The surface this binder covers is a mostly helical patch on a bacterial HTH arsR-type domain-containing protein, edged by loops and strands, where hydrophobic side chains lie among several arginines and lysines. Every structure and binding change described here is a computational prediction, and none has been observed in an experiment.

The target sequence is: MDGDLFKAIGDATRRTILDELTEKDGQTLFEICGRLTMKHGSTSSRQAISQHLAMLEQAGLVRTRRQGRYKFHHIDTSPLRSIVERWPIDREEPNP

The starting minibinder, 79 residues long, is: SKKKIKRMIDFLERWQAEGAEDGDDEDEAAIMRELAEFVEEIVGVPVSTIKEKFIENFDPPSAFKLILKLLKRALKKQQ

Computed backbone of the complex, before any changes:
């Protein structure tokens, strides 16, 4: 469980995918690949991106929903809560 | 811009050359509907006039070739 999460976020391309889904949630494989190429200069193949998405889904960071002919990928950051619960952030936060 | 058009051409050529693998869930017809809207959104080349014809008149490989042709024309005509 925790090993899958750390493995999932340990790759730069997978972190960039999460950044894109944070900006625009609910993307198809085509959209993700296109935005990674056009905005981030990615040279990863569509097969490699599909495999990254599967790893993110296995870690609970991505959920897929089929709607008609489309398969949409949605970000779910709730698993990341375990990281800050395991290693709490220091009390150096700025005062509100 | 010419840089965005060229990068989009490169992306689409890679996407087509890599092709769908066995077990790929993405519906090719759905990609074609996305394609024109995605291209116009990202690079600003007006391809919207062919969207209805994409859905009804072109198979996916022909739609890719048409979009690439339009982008290459737009690249050459930019000053």
């Amino acid at each position: 469980m925790d090993g899958d999460l750390f493995k999932a976020i340990g790759d730069a391309t997978r972190r960039t995918i999460l950044d894109e889904l944070t900006e625009k949630d609910g993307q198809t494989l085509f959209e993700i690949c296109g935005r990674l190429t056009m905005k981030h200069g990615s040279t990863s193949s569509r097969q490699a991106i599909s495999q990254h998405l599967a790893m993110l889904e296995q870690a609970g960071l991505v959920r897929t929903r089929r709607q008609g002919r489309y398969k949409f990928h949605h970000i779910d950051t709730s698993p990341l809560r375990s990281i800050v619960e395991r290693w709490p952030i220091d009390r150096e936060e700025p005062n509100p | 811009s010419k840089k965005k058009i060229k990068r989009m051409i490169d992306f689409l050529e890679r996407w087509q050359a890599e092709g769908a693998e066995d077990g790929d869930d993405e519906d090719e017809a759905a990609i074609m509907r996305e394609l024109a809207e995605f291209v116009e959104e990202i690079v600003g080349v007006p391809v919207s006039t062919i969207k209805e014809k994409f859905i009804e008149n072109f198979d996916p490989p022909s739609a890719f070739k048409l979009i690439l042709k339009l982008l290459k024309r737009a690249l050459k005509k930019q000053q």

The binder's first helix lays F11, L12 and W15 against target F30, and reaches toward target R46 with E18. An acidic loop follows, near target R69 and K71, and the second helix returns across target F30, R35 and M38. Each mutant carries three swaps, always in the binder, and is compared with the template, the best design so far.

With F to L at position 11, F to W at 38 and E to K at 41 in place, predicted binding is far weaker than the template's. In the first helix, the smaller leucine keeps target F30 and T37 but loses C33 and G34. In the second, tryptophan trades target E31 for R35 and M38, while lysine gives up the salt bridge to target R35. Lost packing and lost charge pairing could both contribute.

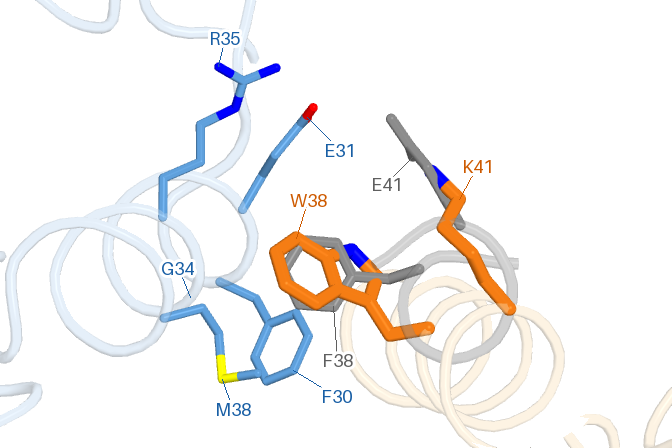
F to W at position 38 and E to K at 41 near target F30, R35 and M38, with old side chains gray, new ones orange and target residues blue. The close-ups each come from a single predicted structure, whose polar contacts are dashed; the text goes by what most predictions agree on, which may be fewer bonds.

Swapped into the template, A to G at position 20, D to E at 24 and F to L at 38 are predicted to impair binding. The two loop positions make little contact before or after. Leucine still meets target F30 and G34 but no longer E31, and packing against target R46 and R69 thins elsewhere. A smaller side chain and a floppier loop are possible causes, but cannot be separated.

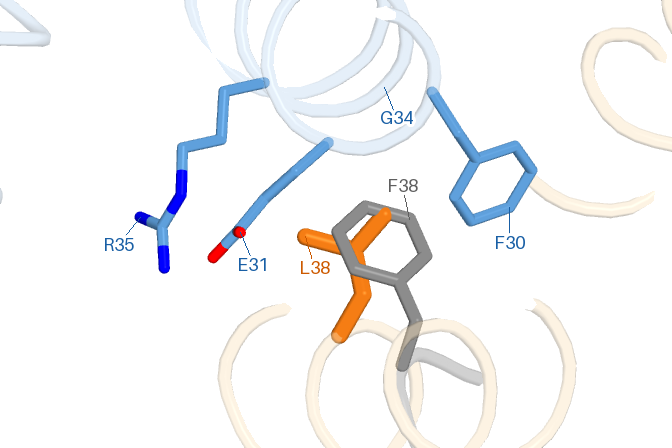
F to L at position 38, with target F30, E31, G34 and R35.

The computed call for M to V at position 8, E to N at 21 and E to Q at 26 is a large loss. Valine keeps target M38, glutamine keeps target L29, and position 21 loses only a faint touch. Elsewhere, binder E41 parts from target R35 and binder I42 from target M38. Removing two negative charges near a basic surface may hurt, though the local contacts explain little.

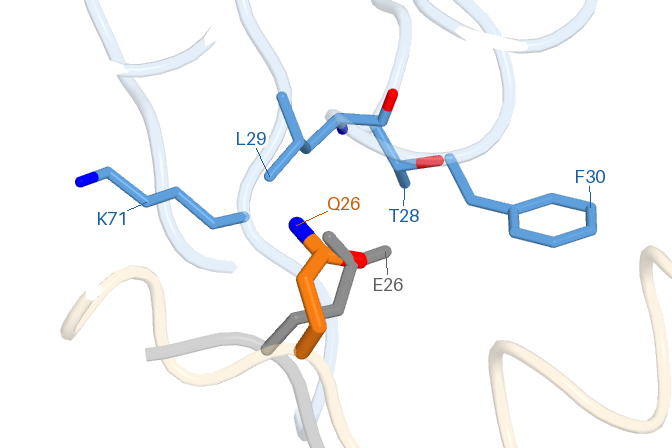
E to Q at position 26, with target T28, L29, F30 and K71.

The mutant with R to N at position 14, W to I at 15 and E to I at 18 is classed as strongly affinity-reducing in the prediction. It cannot be placed reliably on the target, so its contacts are unknown. In the template, binder W15 spans target L29, F30, C33 and R46, while its two neighbors hydrogen-bond to the backbone of target S44 and R46. Isoleucine offers neither a broad ring nor a polar tip, which plausibly undermines this end of the first helix.

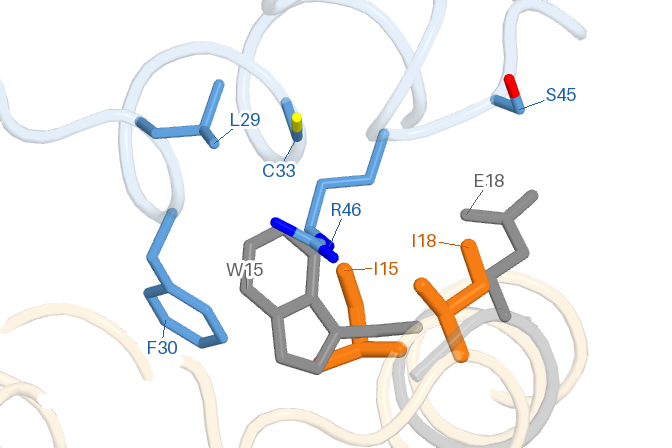
W to I at position 15 and E to I at 18, with target F30, C33, S45 and R46.

If E to Y at position 21, D to E at 25 and L to I at 35 are introduced, the target is expected to find the binder an essentially unchanged partner. Tyrosine finds no lasting contact, and isoleucine takes over leucine's place against target F30. Position 25 loses its salt bridge to target K71, so that pair seems dispensable here, or is offset by a new contact between binder F38 and target M38.

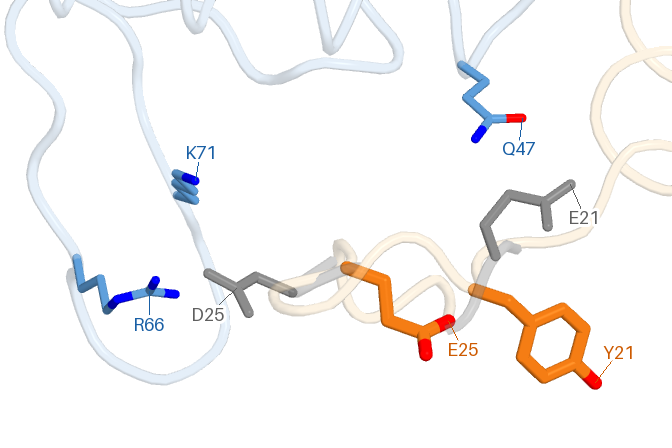
D to E at position 25 and E to Y at 21, with target Q47, R66 and K71.

With E to A at position 26, D to Y at 27 and E to D at 34, modelled binding is weaker. Alanine shifts from target L29 to R69 and Y70, and tyrosine loses the aspartate's contact with target R69. The shortened acid at 34 leaves target Y70 and sits near target E31, where like charges should repel.

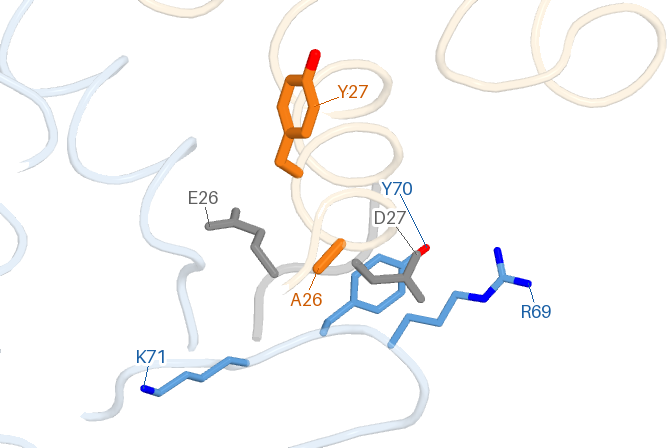
E to A at position 26 and D to Y at 27 near target R69, Y70 and K71, with the old binder laid onto the new pose.

Swapping E to M at position 26, R to W at 33 and F to D at 38 sharply impairs predicted binding. No trustworthy complex emerges. Binder R33 was peripheral, but F38 lay against target F30, E31 and G34, so an aspartate there would put a charge beside both a hydrophobic ring and another acid. The loop also loses a negative charge.

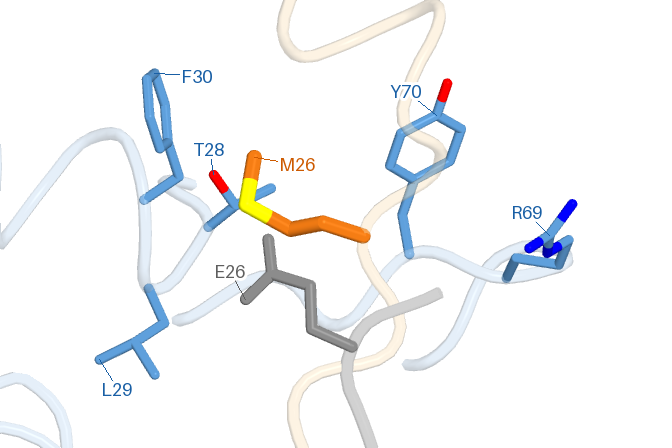
E to M at position 26, with target L29, F30, R69 and Y70.

For E to P at position 18, E to K at 21 and E to R at 26, the predicted call is a heavy loss. The binder's position becomes uncertain. Proline would disturb the helix and cannot reproduce the glutamate's hold on target S45 and R46, while two charge reversals make the loop a poorer match for nearby arginines.

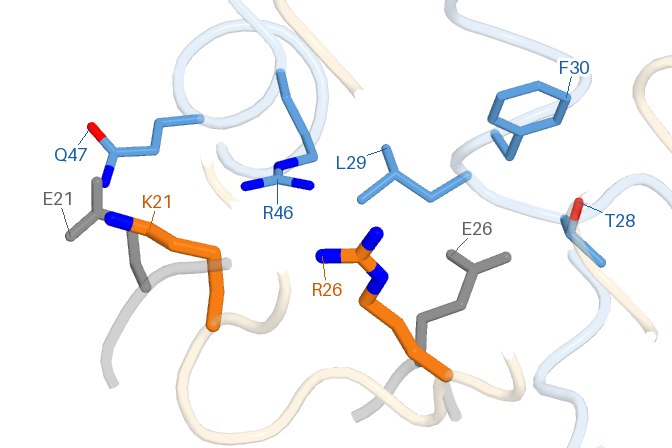
E to R at position 26 and E to K at 21, with target L29, F30, R46 and Q47.

R to Y at position 7, L to A at 12 and E to T at 28 together rate as strongly affinity-reducing in the model. Again, there is no dependable pose. Binder R7 had rested against target T37 and M38 and hydrogen-bonded to the latter's backbone, while binder L12 helped cover target F30. Losing either seems likelier to matter than losing binder E28, which only grazed target R46.

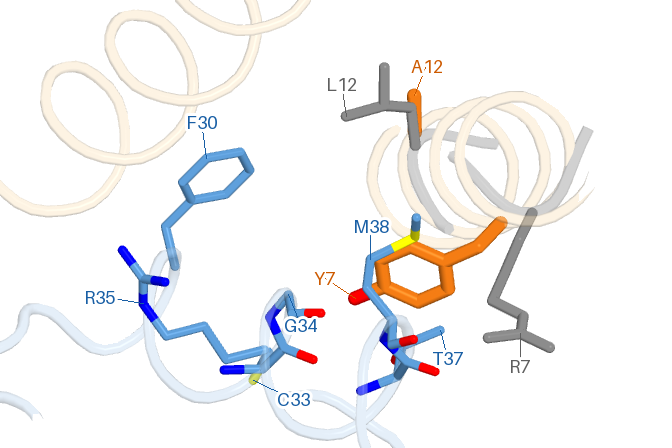
R to Y at position 7 and L to A at 12 near target F30, T37 and M38, with the mutant laid onto the template's pose.

Given F to Y at position 11, E to G at 21 and E to K at 26, the binder is predicted to be a far looser partner. Its placement is unresolved. Binder F11 had fitted against target F30, C33, G34 and T37, where an added hydroxyl may lack room. However, the loop also loses two acids and gains a lysine, so tyrosine cannot be singled out.

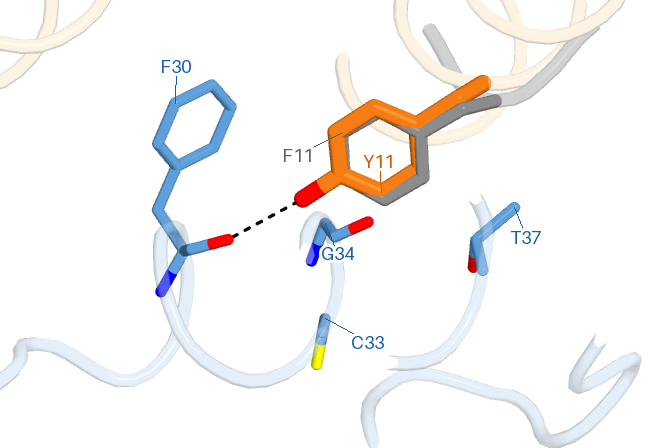
F to Y at position 11, with target F30, C33, G34 and T37.

With W to Y at position 15, E to Q at 18 and R to F at 33, computed binding is about the same. Tyrosine gives up target L29 but keeps F30, C33 and R46, adding a hydrogen bond to that arginine. Glutamine preserves the glutamate's contacts, suggesting that reach and hydrogen bonding matter more than charge at 18. Position 33 stays peripheral.

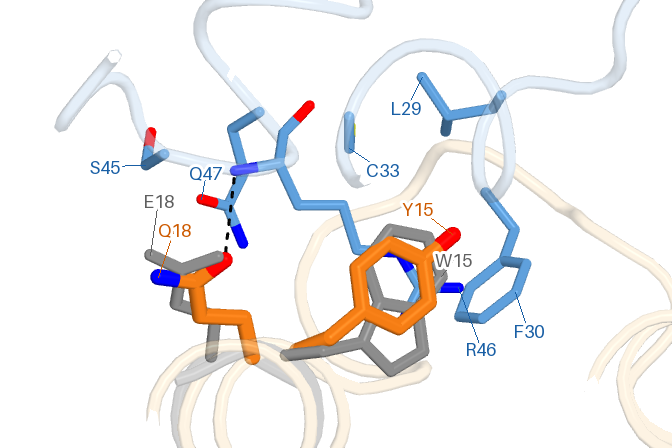
W to Y at position 15 and E to Q at 18, with target F30, C33, S45 and R46.

Changing D to Q at position 27, L to F at 35 and I to F at 42 lowers predicted binding. Glutamine only brushes target R69, which aspartate had contacted firmly. The ring at 35 meets target F30 just as leucine did, and may be too bulky. The ring at 42 extends from target M38 to R35 and K39, so a wider contact at one position does not ensure an overall gain.

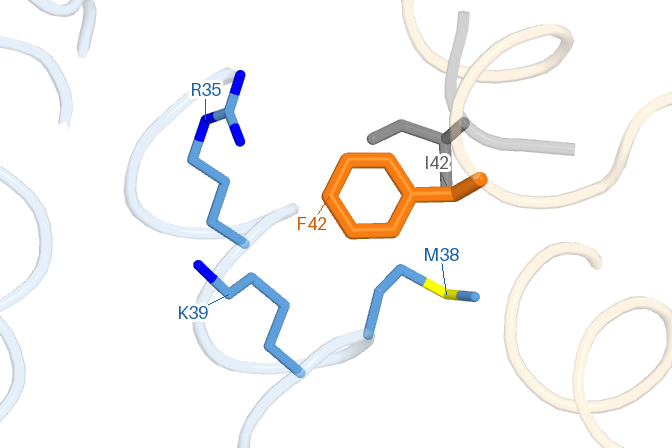
I to F at position 42, with target R35, M38 and K39.

The modelled verdict on R to E at position 14, D to V at 25 and F to P at 38 is a large loss. No reliable complex is found. Glutamate cannot donate the hydrogen bond that arginine made to the backbone of target S44, and valine cannot pair with target K71. Proline removes a ring from target F30 and probably distorts the second helix.

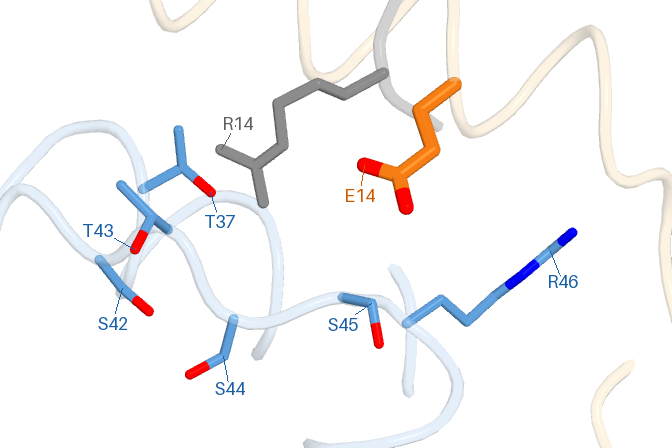
R to E at position 14, with target T43, S44, S45 and R46.

The mutant with W to Y at position 15, D to E at 24 and L to A at 35 is predicted to be affinity-enhancing. Tyrosine again holds target F30, C33 and R46. The longer acid at 24 now reaches target L29 and forms a salt bridge with target R46, while alanine still touches target F30. The first two swaps have each appeared without a gain, so the benefit may come from the combination, or from less bulk at 35. This mutant becomes the template.

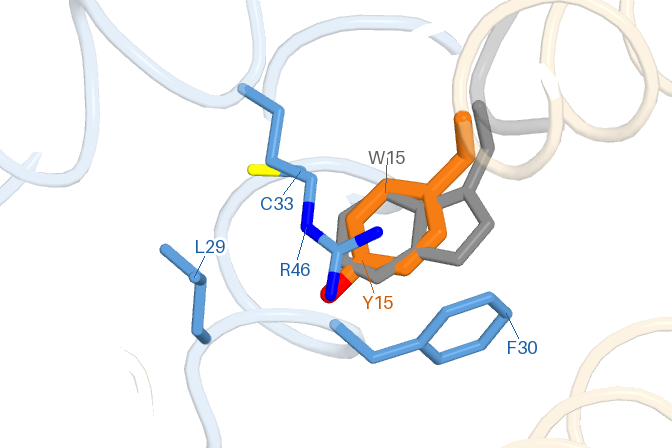
W to Y at position 15, with target L29, F30, C33 and R46.

If R to K at position 14, E to T at 34 and I to F at 42 are added, the target is expected to find a tighter partner. In this template R14 only skims the target, whereas lysine hydrogen-bonds to the backbone of target T43 and S44. Threonine gives up target T28 and Y70 but keeps F30, and sits against target E31 without a competing charge. Phenylalanine again spans target R35, M38 and K39. Any of these could help, and all three pass into the new template.

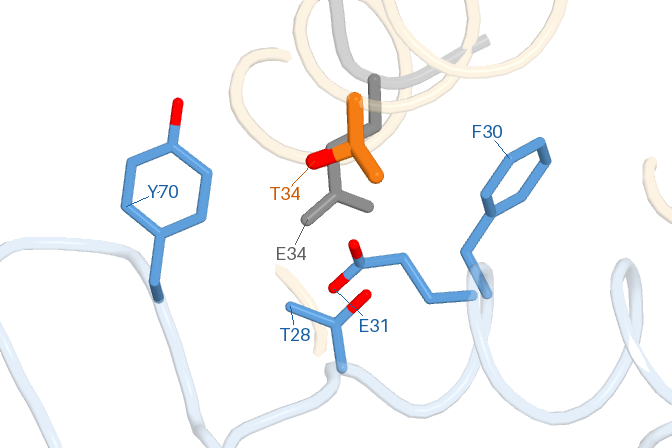
E to T at position 34, with target T28, F30, E31 and Y70.

With Y to W at position 15, E to T at 18 and D to E at 25, predicted binding is weaker. Tryptophan regains target L29 but loses tyrosine's hydrogen bonds to target F30 and R46, keeping only its own backbone bond to the arginine. Threonine no longer lies along target S45 and R46, and position 25 exchanges salt bridges with target R66 and K71 for contact with Y70. Binder K14 also lets go, suggesting that the whole polar network loosens.

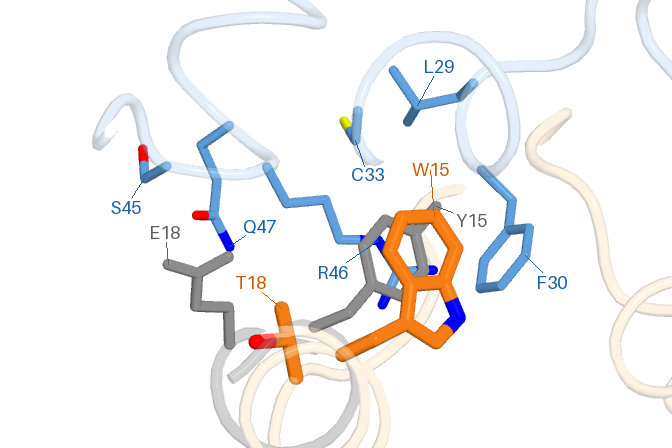
Y to W at position 15 and E to T at 18, with target F30, C33, S45 and R46.

Swapped into the template, K to P at position 3, F to L at 38 and L to G at 66 boost computed binding. Neither position 3 nor position 66, in the fourth helix, holds the target before or after. Leucine keeps target F30 and R35 but drops G34 and M38, and binder E37 moves near the like-charged target E31. These contacts do not explain the gain, and the same leucine appeared earlier in a mutant predicted to be weaker. This becomes the template.

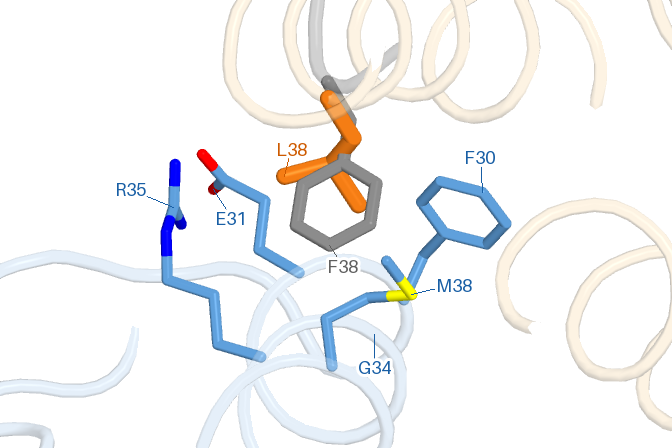
F to L at position 38, with target F30, G34, R35 and M38.

The predicted call for D to G at position 10, A to G at 20 and A to S at 29 is no real change. Position 10 stays clear of the target, while 20 and 29 still just graze target R46 and R69. Binder E24 loses its salt bridge to target R46 at no evident cost, and the template stands.

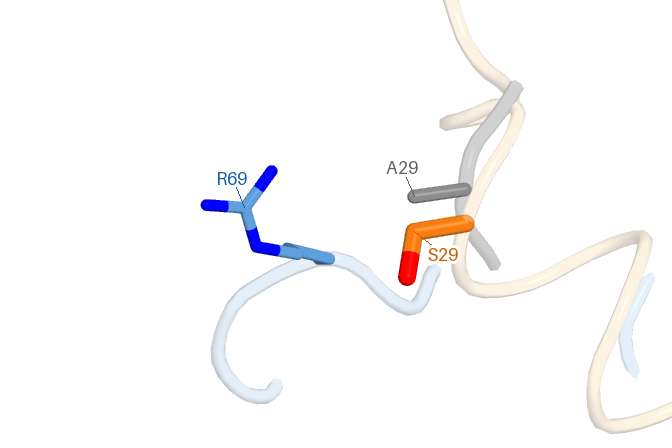
A to S at position 29, with target R69.

The best design overall is therefore that template, predicted to bind far better than the start and with a confidently modelled interface. It differs from the start by P3, K14, Y15, E24, T34, A35, L38, F42 and G66.

Its sequence is: SKPKIKRMIDFLEKYQAEGAEDGEDEDEAAIMRTAAELVEEFVGVPVSTIKEKFIENFDPPSAFKGILKLLKRALKKQQ

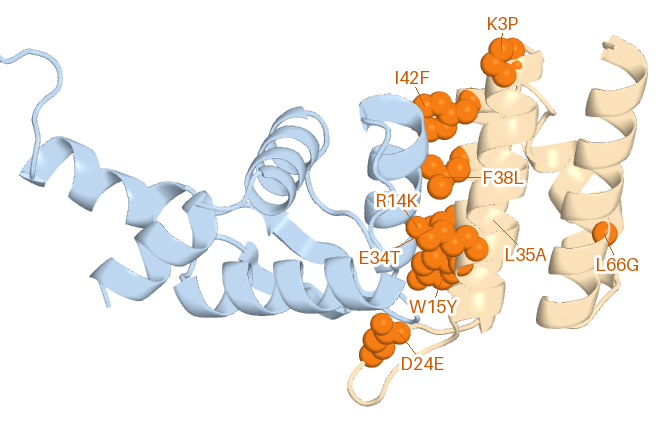
The whole final complex, with the target pale blue, the binder pale orange and side chains that differ from the start as orange spheres.

Because swaps always came in threes, the lessons are inferences. The predictions favor a largely hydrophobic enclosure around target F30, built from binder F11, L12, I31 and an aromatic at 15, preferably tyrosine, with modest side chains at 35 and 38. Target M38 is covered by binder R7, M8 and F42, with E41 pairing with target R35 alongside. Target T43 to R46 suits a hydrogen-bond donor such as lysine at binder position 14 and a long polar side chain at 18. Position 34, next to target E31, suits a small neutral residue.

The predictions also favor an acidic loop at binder positions 24 to 27, facing target R46, R66 and R69, although individual salt bridges can be spared. Every mutant that replaced binder E26 or D27 was predicted to bind more weakly. The changes to avoid are positive charge in that loop, proline within the contacting stretches of helix, an acid at 38, and swaps that disturb the first helix's cover of target F30.